# An antibody against a Mesorhizobium DUF6894 domain

A phenylalanine on a helix is the landmark of this site, offering an aromatic surface beside a largely hydrophobic stretch of β-strand. It belongs to the target, a DUF6894 domain-containing protein from an unclassified Mesorhizobium, and the binder is an antibody Fv. All structures here come from modelling, and each effect on binding is predicted by evaluating those models, with nothing measured.

Target sequence: MALYYFDVDDNGTFYPDDEGTECDTFDQVKEEATRALVEIIKDSLPYGDRHKLVIKVREDGGAIVLRASII

Starting antibody: VH: QVQLVQSGAEVKKPGASVKVSCKASGYTFTSYNIGWFRQAPGQGLEWIGDINPRSGRRNYNEIFKGKATMTADTSTNTAYMELSSLRSEDTAVYYCSRASGDTMFDYWGQGTLVTVSS VL: DIQMTQRPDSLSASVGDRVTMSCKSSQSNNPFVKFEFDLTWYQQKPGQPPKLLIYWYDERASGVPDRFSGSGSGTDFTFTISSLQPEDIATYYCQNYEYPYRTFGQGTKVEIK

Structure prediction before any mutation:
Amino acid sequence: MALYYFDVDDNGTFYPDDEGTECDTFDQVKEEATRALVEIIKDSLPYGDRHKLVIKVREDGGAIVLRASII
Amino acid sequence: QVQLVQSGAEVKKPGASVKVSCKASGYTFTSYNIGWFRQAPGQGLEWIGDINPRSGRRNYNEIFKGKATMTADTSTNTAYMELSSLRSEDTAVYYCSRASGDTMFDYWGQGTLVTVSS
Amino acid sequence: DIQMTQRPDSLSASVGDRVTMSCKSSQSNNPFVKFEFDLTWYQQKPGQPPKLLIYWYDERASGVPDRFSGSGSGTDFTFTISSLQPEDIATYYCQNYEYPYRTFGQGTKVEIK
């Protein structure tokens, strides 16, 4: 079990994750990144424009370990 | 100048153990993880594990759990990797390397040949 | 565990040739989400430790000549030497990093004709 931070890069605007999420496996990390993407997309739809949305997953210690985006 | 200097070659009999050292200099030892790798003669690289010298947190490749033990001594800036219950297939060159923040191993030790023969 | 398959196992080319090799992850793709991992390329000459060339699949490490490049995404990655030089004789390894696990490809040996 380790603590991961799911930072959001939305069209170049950076939103850091201050809380983090505990995950037991890296598959859980991928699932959490997916949930974050979906939640943000739901909130973005009223404006109509396509966004470049990336979740940058950071380990405890600061290194980026995964990037996730919608295909 | 960043350097990782490993202990010298070892010859061991099956069943023995060996402890390889990796002395770091030229940087803040506690700021970077140390990775351990092996390369059997004529073969590719294999990851053994990583250690965080500050926290002591360790991650092992599953095949080395119970076989390898990593430690770090922050007072001497030295990382150690001990192999137990040596077998002939453990004959390899063992490397330590510094993990730069975003997961790259930018500085490597010179390697330590461990030979296991009866 | 994730396996990394490199192709070819070995190749032989002339000085000045464009050389390409690939590395493929055994992971399943997600049809809706693109996941990118820090995929690294190392060069290893006989009797020497590995040397970092490329990280994050396409970022060149400091001091690495421009002829070395990486590309790819998802599970398929390519390493290219745009104009092979005599000093490029080595074995090249890809490494996948899916925190905290690291997996090397079996290597691609490059020789000069």

Numbering runs sequentially along each chain. Each round mutates the best design so far, called the reference.

In the starting model, light-chain CDR-L1 runs alongside the target's strand. Light-chain F32, K34 and E36 form backbone hydrogen bonds with target I71, S69 and R67, respectively, while light-chain V33, F35 and F37 lie against the helical face. CDR-L3 reaches the landmark, target F26.

## Round 1: light-chain F32Y and E98Q

With light-chain F32Y and E98Q, predicted affinity is lower. In the reference, F32 in CDR-L1 bonds to target I71 through its backbone, which tyrosine could also do. E98 in CDR-L3 rests on target F26 and forms a salt bridge with target K30, although it also lies near the like-charged target D27. Glutamine gives up both the attraction and the repulsion. The variant has no reliable pose, so the cost cannot be traced to either mutation.

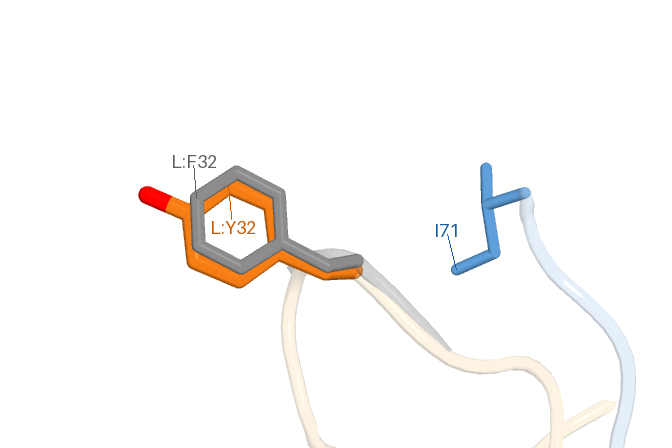
Light-chain F32Y near target I71, with the old side chain gray, the new one orange and target residues blue. Dashes in these pictures mark polar contacts in a single prediction; the discussion ignores those that don't recur across predictions.

## Round 2: light-chain F32W and F37I

Computed binding drops sharply with light-chain F32W and F37I. Tryptophan adds bulk beside the backbone bond to target I71. Isoleucine replaces a CDR-L1 ring that lies against target F26, K30 and L66 with a shorter, branched group. Either could disturb the loop's fit, but the modelled placement is too uncertain to tell.

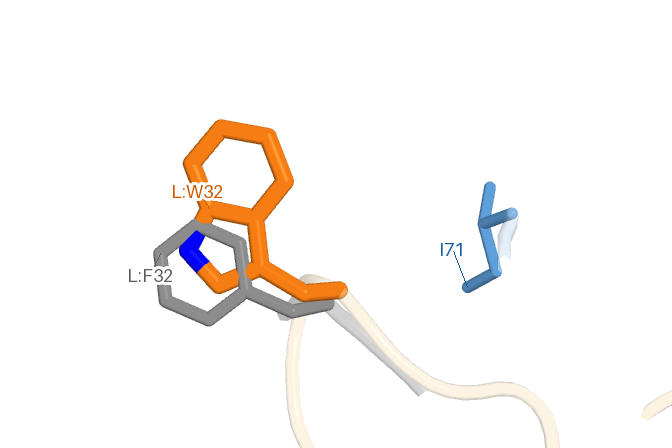
Light-chain F32W beside target I71.

## Round 3: light-chain V33K

Light-chain V33K alone is predicted to weaken binding greatly. The valine, in CDR-L1, nestles against target T34 and L37. No dependable pose emerges for the lysine variant, but a long, charged side chain is plausibly a poor match for this compact, mostly nonpolar patch.

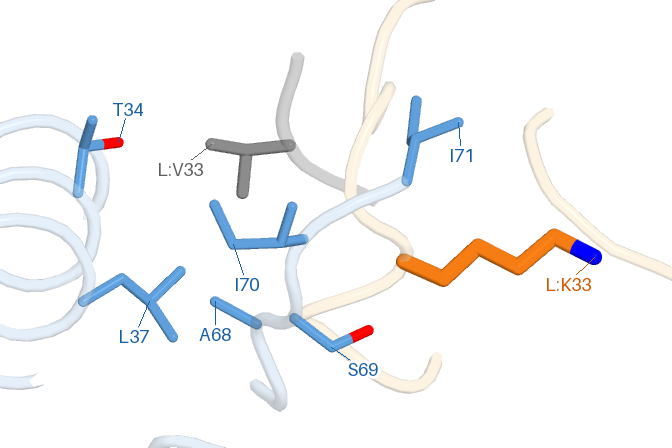
Light-chain V33K, overlaid on the earlier design's pose, with target T34, L37 and A68 through I71.

## Round 4: light-chain F35W and E98R

The variant carrying light-chain F35W and E98R scores below the reference. F35 in CDR-L1 sits between helix and strand, touching target K30, L66 and A68, where tryptophan would need more room. Arginine at light-chain 98 might suit target D27, but it would face target K30 with a like charge. Without a trustworthy pose, both explanations remain conjecture.

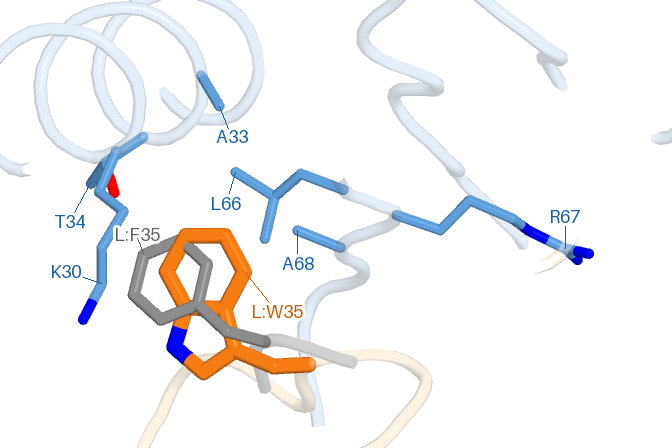
Light-chain F35W among target K30, A33, T34, L66, R67 and A68.

## Round 5: light-chain F35Q and E98V

Light-chain F35Q with E98V is far inferior by the score. Glutamine puts a polar amide where the ring meets target L66 and A68, and valine cannot form a salt bridge with target K30. Lost nonpolar contact and lost charge pairing are both reasonable suspects, though the model again settles on no clear arrangement.

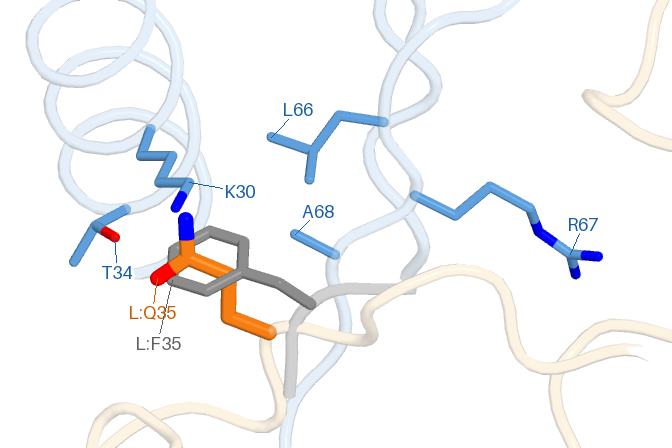
Light-chain F35Q with target K30, T34, L66, R67 and A68.

## Round 6: light-chain V33H, E98D and Y99F

Together, light-chain V33H, E98D and Y99F lower the predicted affinity. Histidine brings a polar ring to the valine's place by target T34 and L37. Aspartate keeps the charge that pairs with target K30 but shortens its reach. Phenylalanine removes the hydroxyl from a CDR-L3 tyrosine that contacts target Y4, F26, E59 and V65. The pose is uncertain and the effects cannot be separated, so the starting design remains the reference.

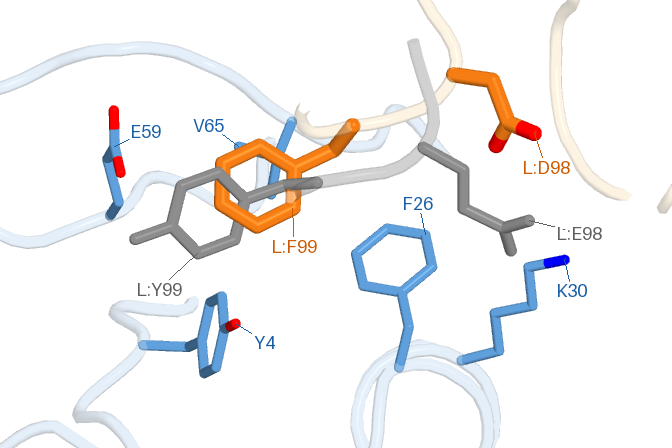
Light-chain Y99F and E98D with target Y4, F26, K30, E59 and V65.

## Round 7: light-chain D38P

Light-chain D38P is predicted to strengthen binding. The aspartate, in CDR-L1, makes no consistent contact with the target, whereas the proline rests against target V65. A nonpolar ring suits a valine neighbour, and proline's restricted backbone may also steady the loop just after its strand-pairing segment. This variant becomes the reference.

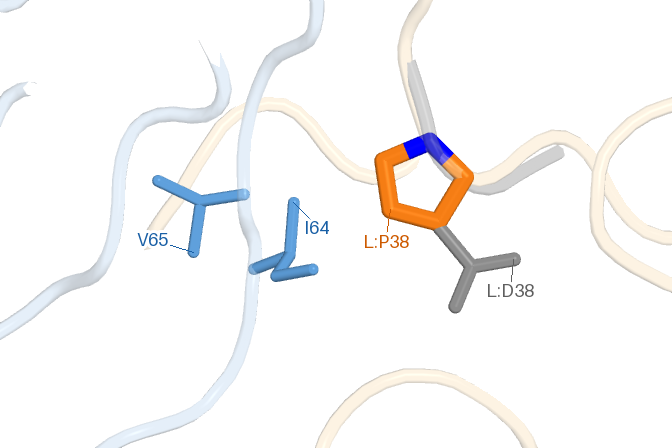
Light-chain D38P next to target I64 and V65.

## Round 8: heavy-chain N52Y and G101E

Computed binding goes up with heavy-chain N52Y and G101E. Position 52 in CDR-H2 has no persistent target contact before or after, and the glutamate in CDR-H3 loses the glycine's faint touch on target A63. Elsewhere, heavy-chain R57 gains a salt bridge with target E59. The benefit may therefore be indirect, since the mutated residues' own contacts do not explain it. Both mutations are carried forward.

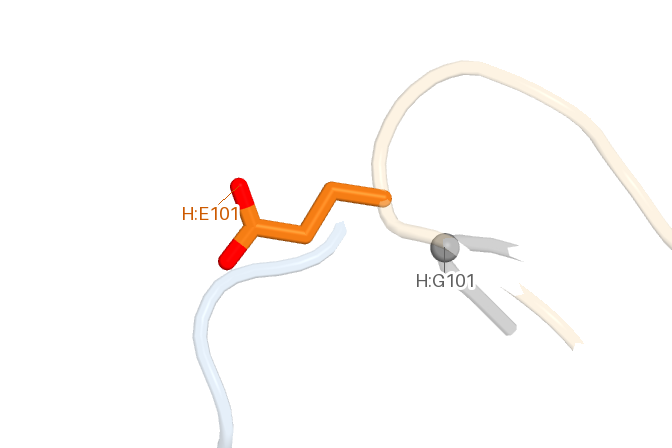
Heavy-chain G101E, with no target residue near enough to be drawn.

## Round 9: light-chain Q27W and K34I

Light-chain Q27W and K34I give a design that scores below the reference. In CDR-L1, Q27 grazes target K30, while tryptophan finds no stable partner. Isoleucine at light-chain 34 retains both the backbone bond to target S69 and the contact with target I71. The added hydrophobic surface gains nothing visible, and the small contact change leaves the decline largely unexplained.

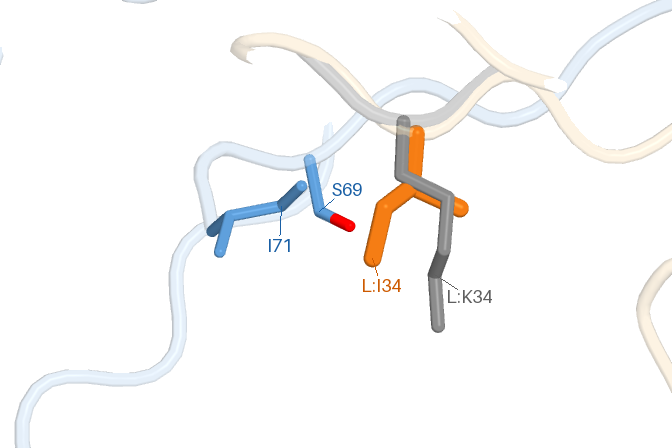
Light-chain K34I with target S69 and I71.

## Round 10: light-chain P31M, F37Q and W56Y

Predicted affinity is much lower with light-chain P31M, F37Q and W56Y. Methionine in CDR-L1 only brushes target I71, as proline does. Glutamine exchanges the phenylalanine's close fit against target F26, K30 and L66 for glancing contacts. In CDR-L2, tyrosine keeps the tryptophan's contact with target R67 but loses target I64. Thinner nonpolar packing may contribute, as may a looser loop without proline, but no single mutation can be blamed.

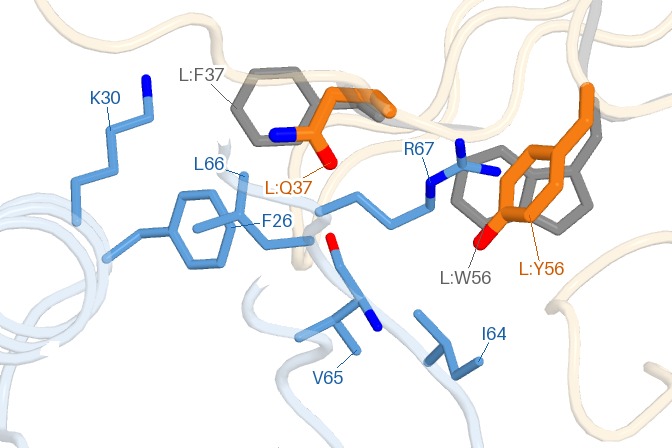
Light-chain F37Q and W56Y with target F26, K30 and I64 through R67.

## Round 11: heavy-chain S55N

Heavy-chain S55N leaves computed binding essentially unchanged. The CDR-H2 serine has no regular partner, and asparagine forms a hydrogen bond with target D60. Such a bond may do little more than replace one with water. The mutation is not retained.

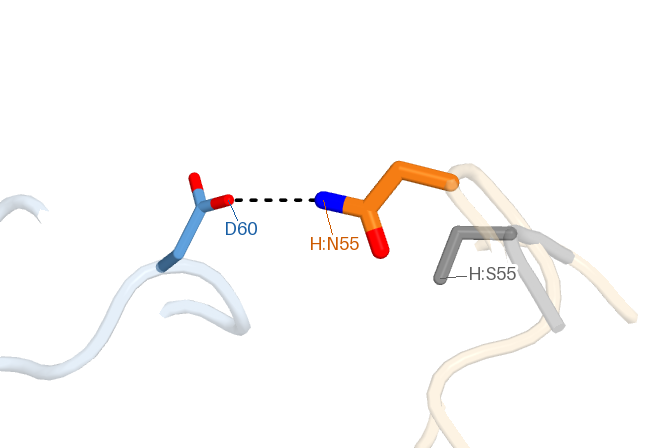
Heavy-chain S55N and target D60.

## Round 12: heavy-chain S100A with light-chain Y97F and R102W

The combination of heavy-chain S100A with light-chain Y97F and R102W is superior by the score. In CDR-H3, alanine lightly meets target A63, where serine has no lasting contact. In CDR-L3, F97 keeps the tyrosine's contact with target V65 and adds target F26, while W102 reaches target V65, which the arginine does not engage.

Nearby residues adjust. Heavy-chain N33 meets target G61, heavy-chain S55 bonds to target D60, and heavy-chain D50 comes near the like-charged target E59. Light-chain Y99 loses target E59 and V65. Replacing polar groups with nonpolar ones around target V65 is a plausible source of the gain, although the credit is shared. All three mutations enter the reference.

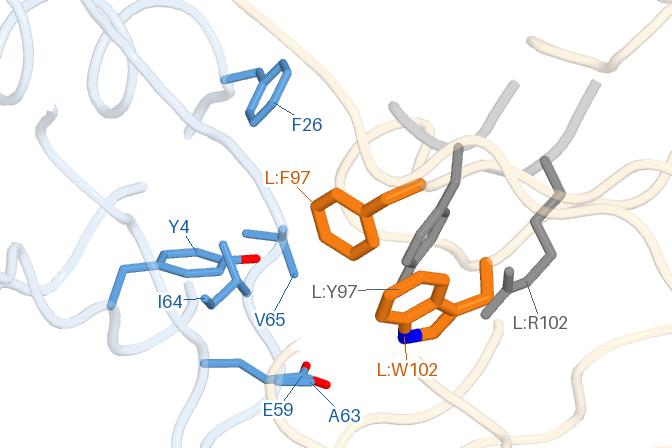
Light-chain Y97F and R102W with target Y4, F26, E59, A63, I64 and V65.

## Round 13: light-chain N30H and F37E

With light-chain N30H and F37E, predicted affinity stays about level. Histidine in CDR-L1 skims target T34 as well as I71, which the asparagine already brushes. Glutamate gives up the ring's contacts with target F26, K30 and L66. Heavy-chain M104 also loses its packing on target I64, and light-chain K34 its packing on target I71.

The contacts do not explain why these losses cost so little. The result cautions against blaming light-chain position 37 alone for rounds 2 and 10. The reference is unchanged.

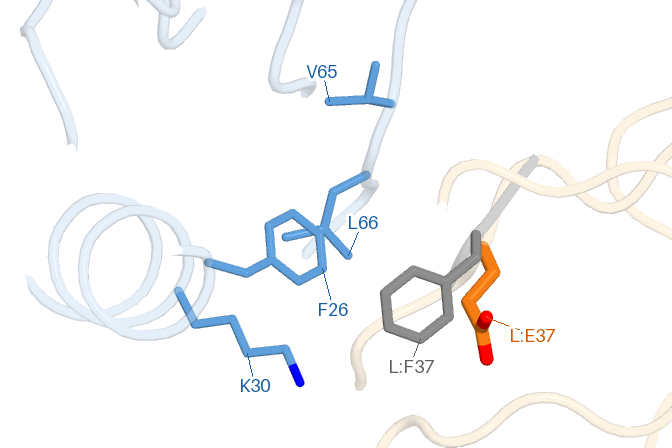
Light-chain F37E with target F26, K30, V65 and L66.

## Round 14: heavy-chain M104L with light-chain V33K and F35Y

Heavy-chain M104L with light-chain V33K and F35Y is predicted to weaken binding substantially. In CDR-H3, leucine contacts target A63 in place of the methionine's I64. Light-chain Y35 preserves the ring's packing and adds hydrogen bonds to target T34 and the backbone of target K30. Light-chain K33, however, abandons target T34 and L37.

Both flanking residues suffer: light-chain F32 loses its backbone bond to target I71, and light-chain K34 its packing there. The bond from heavy-chain S55 to target D60 also disappears. Given round 3, V33K is the likeliest cause, perhaps by loosening this end of CDR-L1.

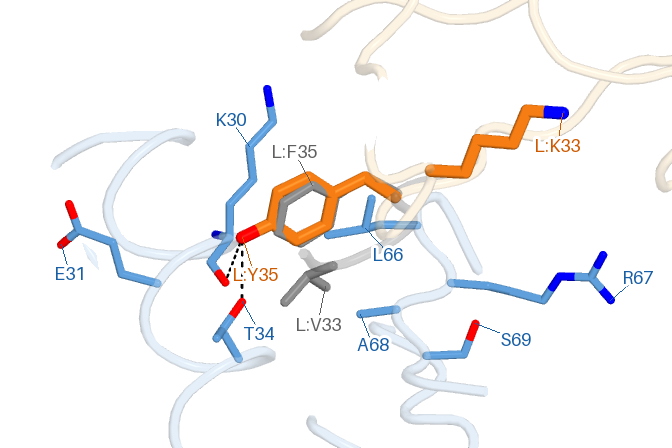
Light-chain F35Y and V33K with target K30, E31, T34 and L66 through S69.

## Round 15: heavy-chain A99V and light-chain P100G

Computed binding rises with heavy-chain A99V and light-chain P100G. In CDR-H3, alanine only grazes target G61 and A63, whereas the larger valine fits against target G62 and A63. In CDR-L3, glycine comes into light contact with target Y4 and F26, which proline does not consistently reach.

Heavy-chain N33 gains a backbone bond with target G61 and contact with target G62, and heavy-chain N59 bonds to target E59. In exchange, heavy-chain S55 loses target D60, heavy-chain M104 loses target I64, and light-chain W56 loses target L66. A closer fit around the target's glycine-rich loop may outweigh these losses. Both mutations are kept.

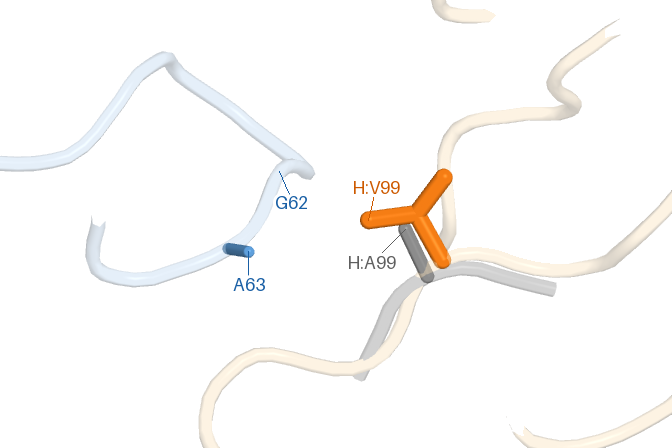
Heavy-chain A99V against target G62 and A63.

## The resulting design

The round 15 design is the best overall, scoring far above the start with a confidently modelled interface. It carries heavy-chain N52Y, A99V, S100A and G101E, and light-chain D38P, Y97F, P100G and R102W.

Final antibody: VH: QVQLVQSGAEVKKPGASVKVSCKASGYTFTSYNIGWFRQAPGQGLEWIGDIYPRSGRRNYNEIFKGKATMTADTSTNTAYMELSSLRSEDTAVYYCSRVAEDTMFDYWGQGTLVTVSS VL: DIQMTQRPDSLSASVGDRVTMSCKSSQSNNPFVKFEFPLTWYQQKPGQPPKLLIYWYDERASGVPDRFSGSGSGTDFTFTISSLQPEDIATYYCQNFEYGYWTFGQGTKVEIK

In this model, heavy-chain Y52 lies on target D60 and G61, heavy-chain E101 forms a backbone bond with target I64, and heavy-chain R57 pairs with target E22.

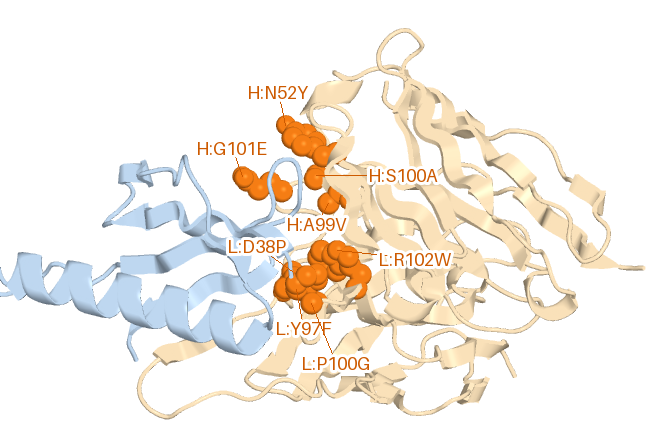
The whole final complex, with the target pale blue, the antibody pale orange and side chains that differ from the start shown as orange spheres.

## What this target wants from a binder

The predictions favor a CDR-L1 that pairs backbone to backbone with target R67, S69 and I71. Light-chain 33 suits a compact nonpolar side chain against target T34 and L37, and lysine there is the clearest thing to avoid. Phenylalanine at light-chain 35 and glutamate at light-chain 98 are prudent to keep, although their replacements appear only in combinations. Light-chain F37 packs well, but its ring may be dispensable.

Around target V65 and F26, the models prefer nonpolar rings: proline at light-chain 38, supported on its own, and phenylalanine and tryptophan at light-chain 97 and 102, supported as part of a group. At target G61 through A63, they favor a close heavy-chain fit, with valine at 99, alanine at 100 and backbone bonding from N33. Extra hydrogen bonds, or bulk without a partner, are no assurance of higher predicted affinity.